Engineer: The target is a YdhG-like domain-containing protein from Lacticaseibacillus: MPKKPVYRDVDDYIGHQVPAAQPLLARLRRTIHEVVPDVTESLKWGQPFFTTATQRASIAAYSGHVSLLLSQDVPAALVKDIKAAGYTAGQKRLNVKFDQEVPAELVIKLLMMEFKD

The starting antibody Fv, with heavy chain (HC) and light chain (LC) each numbered sequentially, is: VH: DVQLQESGPSLVKPSQTLSLTCSVTGDSEGGYIVSWIRKFPGNRLEYMGYVSSGGSTYYNPSLKSRISITRDTSKNQYYLDLNSVTTEDTATYYCANGAGTYWGQGTLVTVSA VL: DIVLTQSPATLSVTPGNSVSLSCRASQSVQLLVHWYQQKSHESPRLLIKASSFRSSGIPSRFSGSGSGTDFTLSINSVETEDFGMYFCQQLRPDGRTFGGGTKLEIK

The predicted pose of the binder on its target:
Amino acid sequence: MPKKPVYRDVDDYIGHQVPAAQPLLARLRRTIHEVVPDVTESLKWGQPFFTTATQRASIAAYSGHVSLLLSQDVPAALVKDIKAAGYTAGQKRLNVKFDQEVPAELVIKLLMMEFKD
Amino acid sequence: DVQLQESGPSLVKPSQTLSLTCSVTGDSEGGYIVSWIRKFPGNRLEYMGYVSSGGSTYYNPSLKSRISITRDTSKNQYYLDLNSVTTEDTATYYCANGAGTYWGQGTLVTVSA
Amino acid sequence: DIVLTQSPATLSVTPGNSVSLSCRASQSVQLLVHWYQQKSHESPRLLIKASSFRSSGIPSRFSGSGSGTDFTLSINSVETEDFGMYFCQQLRPDGRTFGGGTKLEIK
């Protein structure tokens, strides 16, 4: 039976995830702040969101991977690069399996496309 | 548009505290990291530090014993205090957002007896 | 702390020619280098974000490349308004340090 945990903040969300997910979520969170330093953290619908006035990203853990989720579609060229690097992508997300490292340069490119001027 | 503007004294005596204000105006939702940067004679830039909207700070280690960066969110103002200044602190001081897309016009501060 | 070394310190060029400016980091910064232009009596102007992404309003003759420790700013067909100082900055939250700058001047 699924539970609806209430997290206090992004630290609390990450700390409640399975141990394999925690370092990946922490790395994604750190990279978001490096690329978009003026971003605001919050929890929305039980998961971390990173917002500016008009743009947003989120991160989440699932049973076998973590994801970076965007509000815009992943461009086809980046989907090709993601797949060539051995990762999977959805329409608006990059997936990182628990046995993979966060692909820092791909994440930076995705964030630059989402948070463009 | 977002605008940043530095204000404060243009002349400070050695051993005093240099205090500057960065006023942020325009169509901002808040949440800025505000950075302080200075440019020395000879065109060298030095990143001094930042304060986040949540109040977290970073200070350049070379300045860490002398610097304080604070904010007043109700006024949308950010403050730089640099203690115990010497003539080597003579520079043009800028504030900027974390992304570096918005900069103040800069204010020259001369440290002189 | 991460040190950024820019070379050359001064670069003389005839307008119309192309140039490349170097920025090298003492340790990897992935793509997290910005490039700024600063003309006399002006504030720095952001040219390139995250190694290769032109900031809004920047002419296409400016381009950036590199990752890890080696970064390049290229100016194709330098125009007279391009003369001035160029700085790289690394964006790791625990440093945000600037390089020493390259002065681009008329030959």

Analyst: All structures and binding outcomes here are computed predictions, not measurements.

Engineer: What does S to Y at HC position 53, in CDR-H2, do?

Analyst: Predicted binding is weaker, so the start remains the working design. Neither serine nor tyrosine makes steady contact with the target. HC N97 gains packing against target D38, but the contacts don't explain the decline.

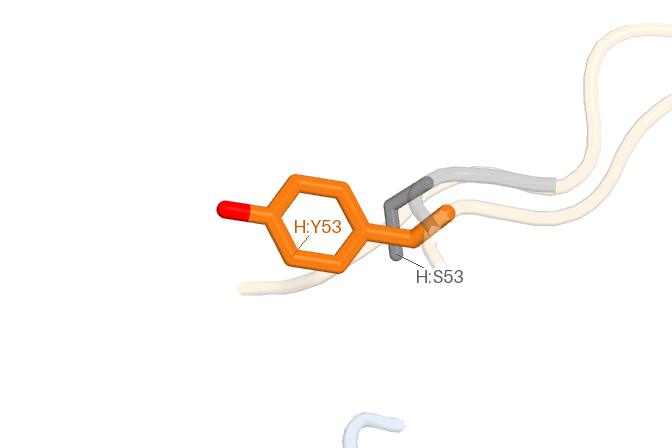
S to Y at HC position 53, with no target residue near enough to draw; close-ups show old side chains in gray, new ones in orange and target residues in blue. These views use one predicted model apiece and draw its polar contacts as dashes; the text goes by what most predictions agree on, which may be fewer bonds.

Engineer: What about N to D at HC position 97, in CDR-H3, with K to S at LC framework position 49?

Analyst: The mutant scores far below the working design and cannot be placed reliably on the target. HC N97 normally hydrogen-bonds to target D38, while LC K49 lies against target M112 and forms a salt bridge with D117. An aspartate might repel D38, and serine lacks lysine's reach and charge, so either could be responsible.

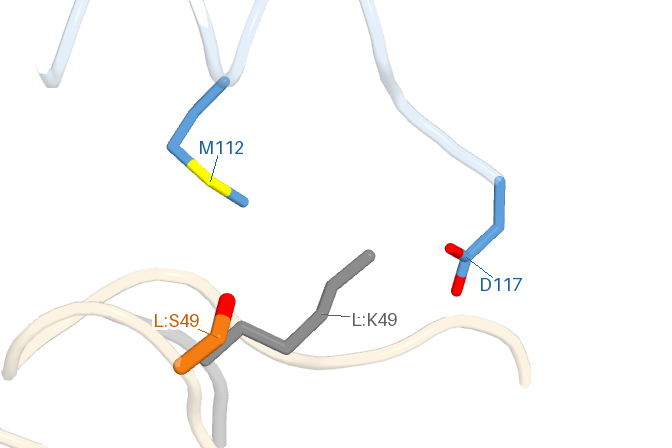
K to S at LC position 49, laid onto the earlier pose beside target M112 and D117.

Engineer: And E to R at HC position 29, in CDR-H1?

Analyst: It is predicted to be tolerated, scoring about the same, and is not kept. Glutamate and arginine both rest against target A53, a contact that seems indifferent to charge.

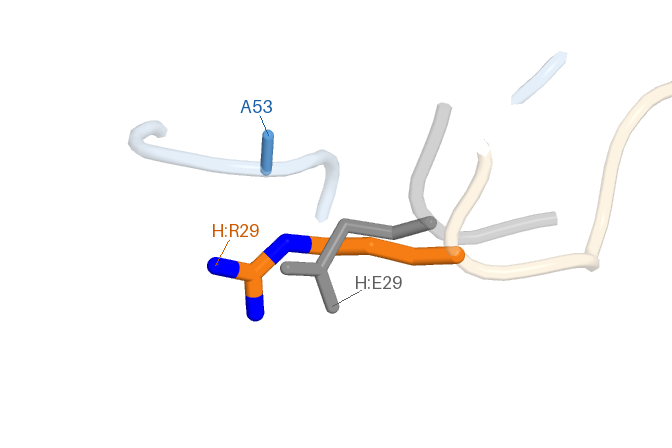
E to R at HC position 29, with target A53.

Engineer: How does G to K at HC position 54, in CDR-H2, fare with R to K at LC position 92, in CDR-L3?

Analyst: Predicted binding is stronger, and this mutant becomes the working design. Where glycine had no steady contact, HC K54 forms a salt bridge with target E41. LC K92 preserves arginine's bridge to target E34, though LC S55 loses its hydrogen bond to D117. The new charge pair is a plausible cause, but neither replacement is tested alone.

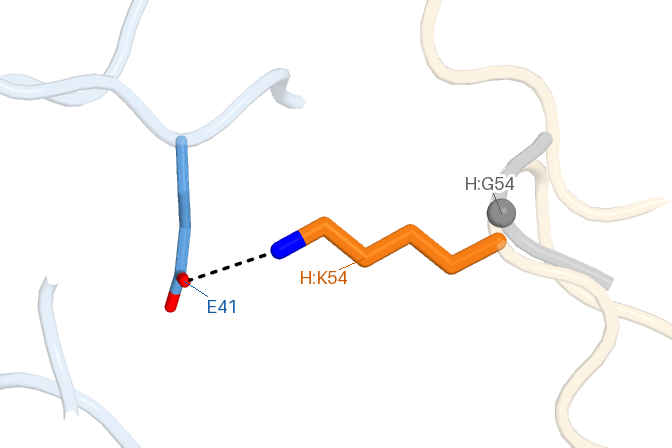
G to K at HC position 54, with target E41.

Engineer: Take G to L at HC position 30, in CDR-H1, with R to Y at LC position 96, in CDR-L3.

Analyst: That is computed to be strongly unfavorable. HC G30 grazes target D38 and T40, and leucine grazes only T40. LC R96 brushes target P37, whereas tyrosine finds no steady partner. Such faint contacts hardly explain so large a drop.

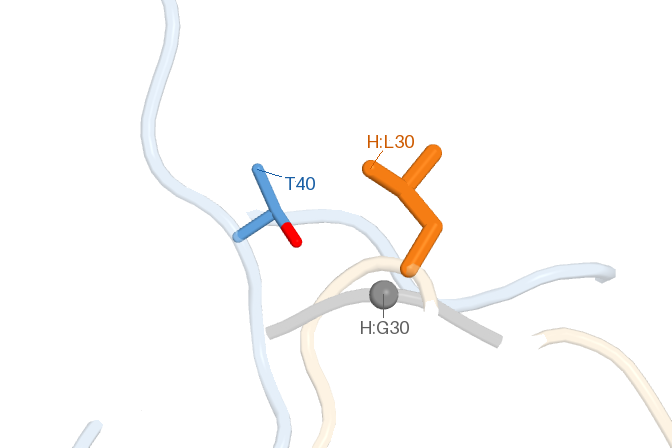
G to L at HC position 30, with target T40.

Engineer: What happens with F to Q at LC position 53, in CDR-L2, plus L to Y at LC position 91, in CDR-L3?

Analyst: Predicted binding is much weaker. LC F53 lies against target K109 and M112, and glutamine trades that packing for a hydrogen bond to the M112 backbone. Either residue at LC 91 only skims target E34. LC K49 also leaves M112, and LC K92 loses its bridge to E34. Lost nonpolar contact may contribute.

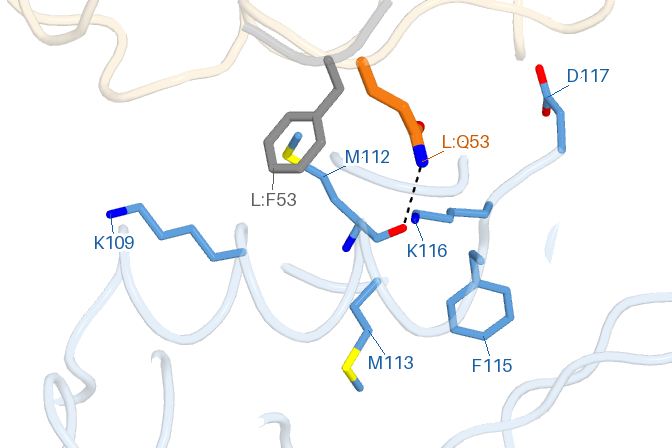
F to Q at LC position 53, with target K109, M112 and nearby residues through D117.

Engineer: Suppose we combine A to T at HC position 99, in CDR-H3, with R to L at LC position 96.

Analyst: The result scores far below the working design. Threonine keeps alanine's backbone hydrogen bond to target D38, adds a side-chain bond and presses against P37. LC S55 regains its bond to target D117, while LC 96 loses its light touch on P37. The contacts don't explain the outcome, although this is another large drop involving removal of LC R96.

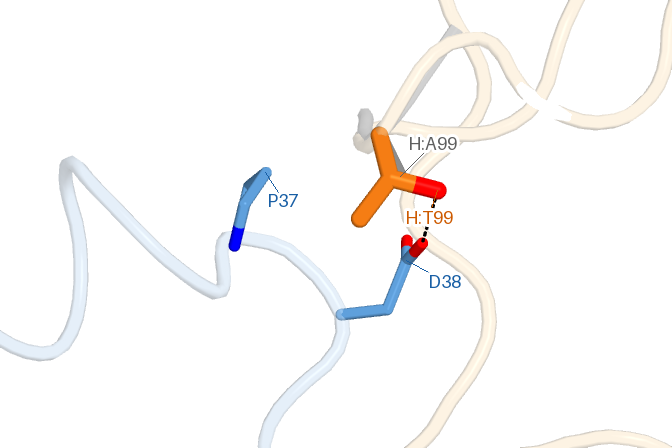
A to T at HC position 99, with target P37 and D38.

Engineer: What of L to G at LC position 31, in CDR-L1, alongside K to M at LC position 49?

Analyst: The pair is predicted to be severely damaging, leaving no trustworthy binding arrangement. In the working design, LC L31 nestles against E105, I108 and K109 on a target helix, and LC K49 meets M112. Glycine has no side chain to cover that surface, and methionine removes a positive charge near target D117. Their effects can't be separated.

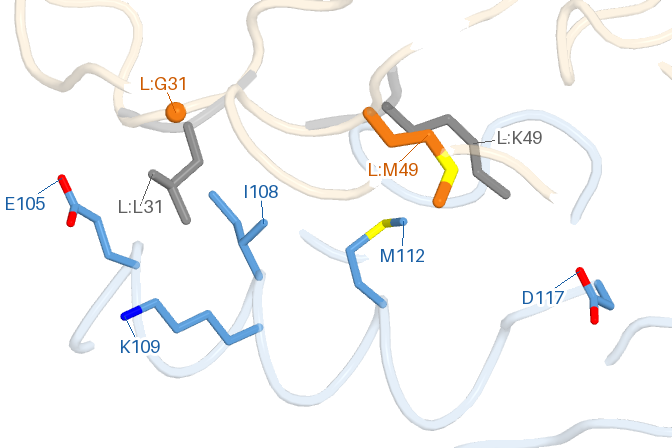
L to G at LC position 31 and K to M at LC position 49, laid onto the earlier pose with target E105, I108, K109, M112 and D117.

Engineer: How about N to V at HC position 97 and A to P at HC position 99?

Analyst: Predicted binding is far weaker. Both positions lose their hydrogen bonds to target D38, as expected when valine has no polar side chain and proline no backbone NH. Valine has no steady contact, and proline just brushes P37. HC Y32 and I33 also lose their hold on D38, and HC K54 its bridge to E41, suggesting wider disruption.

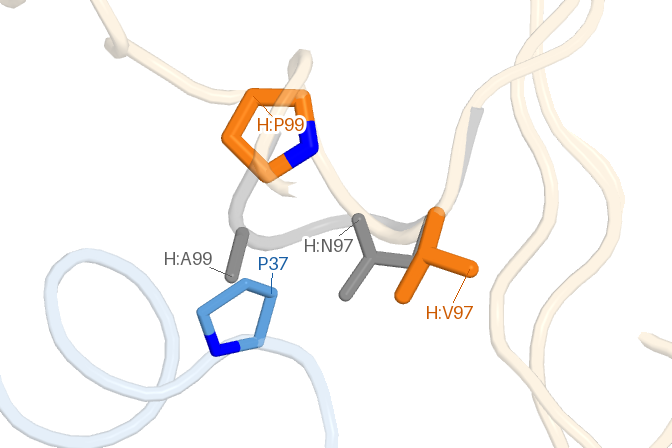
N to V at HC position 97 and A to P at HC position 99, with the old binder laid onto the new pose near target P37.

Engineer: And G to V at HC position 31, in CDR-H1, with A to S at HC position 99?

Analyst: This scores below the working design. Serine retains the backbone bond to target D38, but valine gives up glycine's backbone bond to T40 and only grazes D38. HC Y32 gains a backbone bond to D38 and LC S55 a bond to D117, yet the salt bridges to target E41 and E34 disappear. Those losses may outweigh the gains.

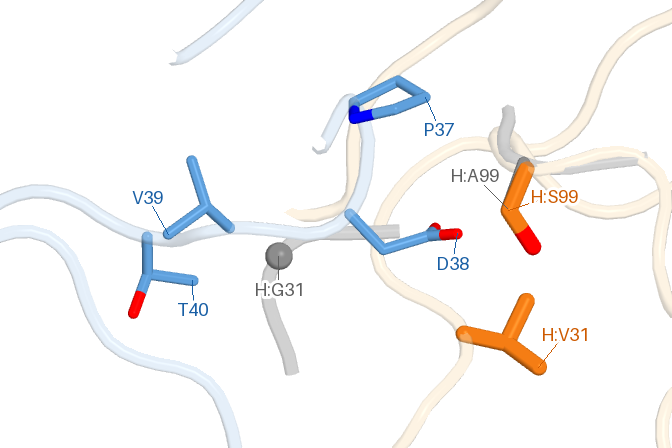
G to V at HC position 31 and A to S at HC position 99, with target P37, D38, V39 and T40.

Engineer: What if E to R at HC position 29 and S to Y at HC position 53 come together?

Analyst: The combination is predicted to be advantageous and becomes the working design. HC R29 keeps the contact with target A53, adds T52 and hydrogen-bonds to the D38 backbone. HC Y53, unlike serine, lies against target T40 and bonds to the E41 backbone. Neither helped alone in the starting design, so they may depend on each other or on the lysines added since.

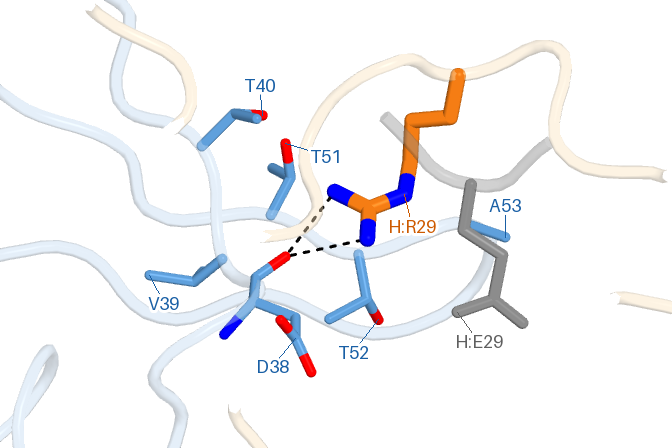
E to R at HC position 29, with target D38, V39, T40, T51, T52 and A53.

Engineer: What does L to D at LC position 91 do?

Analyst: It is computed to be unfavorable. Both side chains only skim target E34, and LC F53 loses contact with target K109. A carboxylate near E34 could be repulsive, or leucine may help support the loop.

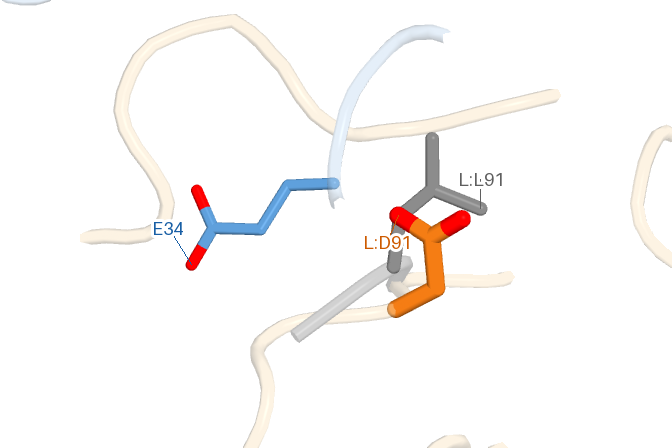
L to D at LC position 91, with target E34.

Engineer: Consider N to Y at HC position 97 with A to V at HC position 99.

Analyst: The mutant scores far below the working design. Tyrosine loses asparagine's bond and packing with target D38, while valine swaps the backbone bond to D38 for contact with P37. HC R29 and I33 lose their bonds to D38, and HC Y53 its bond to E41. Bulkier residues probably fit poorly here.

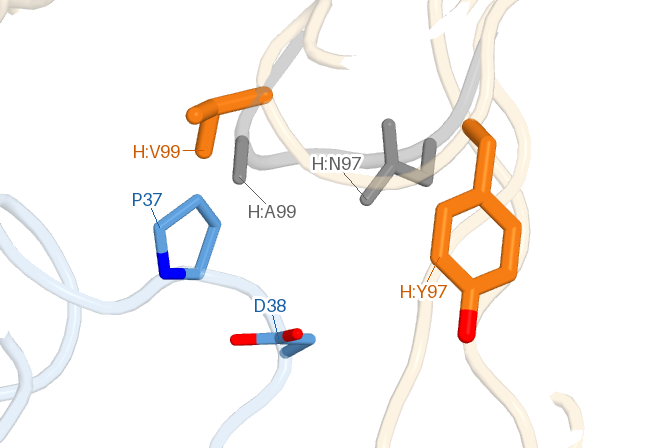
N to Y at HC position 97 and A to V at HC position 99, with target P37 and D38.

Engineer: And N to Y at HC position 97 with P to L at LC position 93, in CDR-L3?

Analyst: Again, predicted binding is much weaker. Neither new residue makes steady contact, whereas asparagine held target D38 and proline lay against E34. HC I33 now packs against D38, but it and HC R29 lose their bonds to that residue, and HC K54 loses its bridge to E41. The recurring D38 losses cast suspicion on the tyrosine without isolating it.

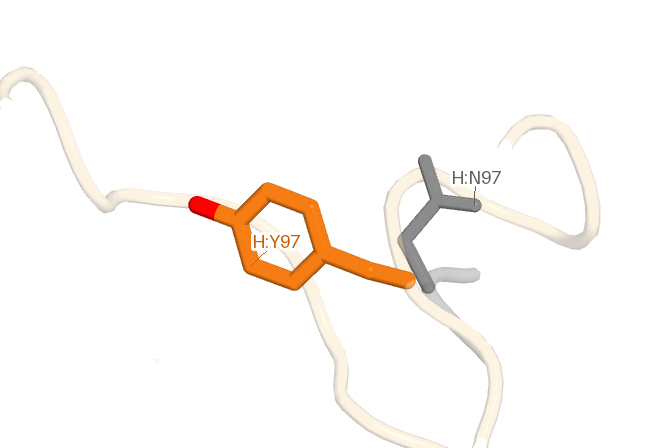
N to Y at HC position 97, with the old binder laid onto the new pose and no target residue near enough to draw.

Engineer: What about N to E at HC position 97 with F to V at LC position 53?

Analyst: This is predicted to be highly damaging, and the model settles on no dependable pose. Glutamate would put negative charge where asparagine bonds to target D38. Valine would cover less of target K109 and M112 than phenylalanine does. Either could matter.

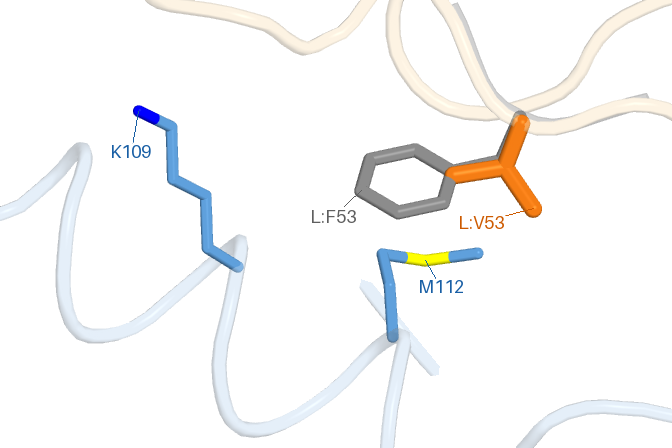
F to V at LC position 53, with target K109 and M112.

Engineer: Now pair F to V at LC position 53 with Y to R at HC position 32, in CDR-H1.

Analyst: That is computed to be very unfavorable. Valine keeps contact with target M112 but loses K109. Arginine lies against target D38 as tyrosine did, forming no salt bridge, while HC R29 and N97 lose their bonds to D38. Opposite charge nearby apparently does not guarantee a useful interaction.

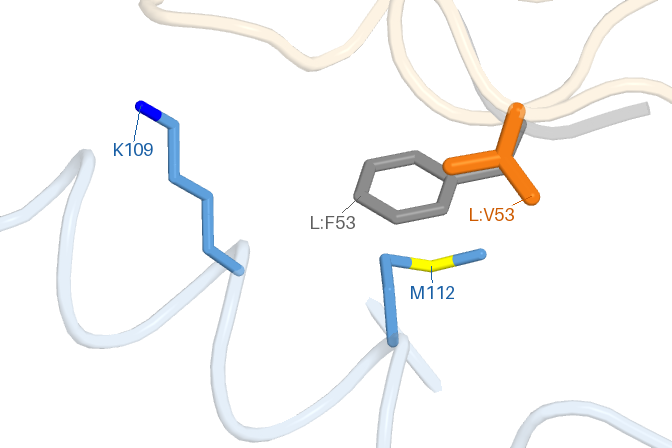
F to V at LC position 53, shown with target K109 and M112.

Engineer: How does P to G at LC position 93 fare?

Analyst: Predicted binding is stronger, making this the working design. Proline's packing against target E34 gives way to a faint touch on target R30, and LC K92 comes near that arginine's like charge. These contacts don't explain the gain; perhaps glycine lets the loop settle more comfortably.

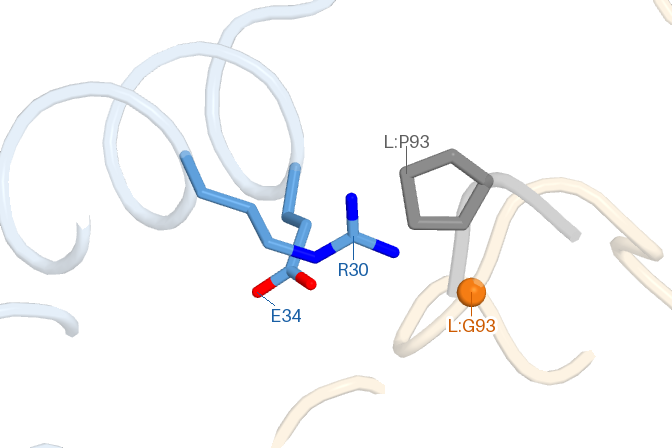
P to G at LC position 93, with target R30 and E34.

Engineer: And R to G at HC position 29 with G to L at HC position 31?

Analyst: It scores below the working design. Glycine forfeits arginine's bond to the target D38 backbone and its packing against T52 and A53. Leucine grazes D38 and T40, as HC G31 did, but no longer V39. LC L32 gains contact with target V35, apparently too little to compensate.

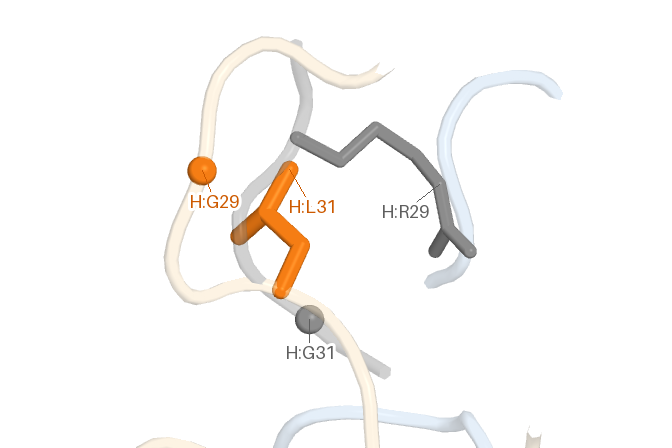
R to G at HC position 29 and G to L at HC position 31, with the old binder laid onto the new pose and no target residue near enough to draw.

Engineer: Which design comes out best overall?

Analyst: The working design, carrying HC R29, Y53 and K54 with LC K92 and G93. Its predicted binding is far stronger than the start's, and its interface is modelled confidently. Its sequence is: VH: DVQLQESGPSLVKPSQTLSLTCSVTGDSRGGYIVSWIRKFPGNRLEYMGYVSYKGSTYYNPSLKSRISITRDTSKNQYYLDLNSVTTEDTATYYCANGAGTYWGQGTLVTVSA VL: DIVLTQSPATLSVTPGNSVSLSCRASQSVQLLVHWYQQKSHESPRLLIKASSFRSSGIPSRFSGSGSGTDFTLSINSVETEDFGMYFCQQLKGDGRTFGGGTKLEIK

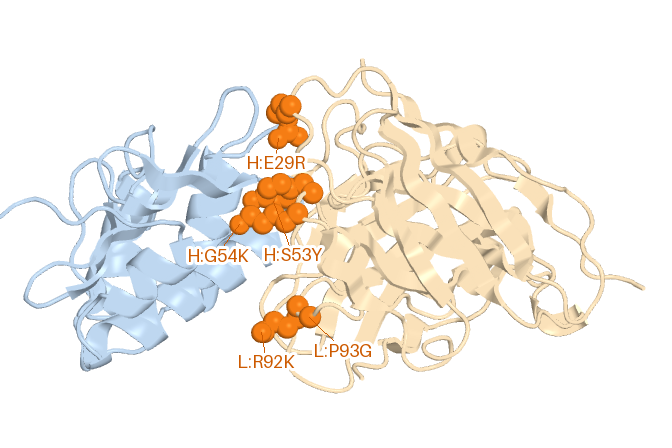
The final complex, with the target pale blue, the binder pale orange and side chains that differ from the start as orange spheres.

Engineer: What does this target want from a binder?

Analyst: The predictions favor hydrogen bonds around target D38, from HC N97 and the backbones of HC I33, G98 and A99, with HC Y32 alongside. In combination, they favor arginine at HC 29 reaching the D38 backbone, tyrosine at HC 53 against T40, and lysine at HC 54 facing E41.

On the target's helices, they favor nonpolar cover: LC L31 and L32 around I108, and LC A50 and the aromatic F53 at M112. LC K49 and K92 supply positive charges for target D117 and E34, and glycine suits LC 93.

They disfavor an acid at LC 91. Replacing HC N97 or LC R96, enlarging HC G30, G31 or A99, and shrinking LC L31 or F53 also look best avoided, though that evidence comes entirely from paired replacements.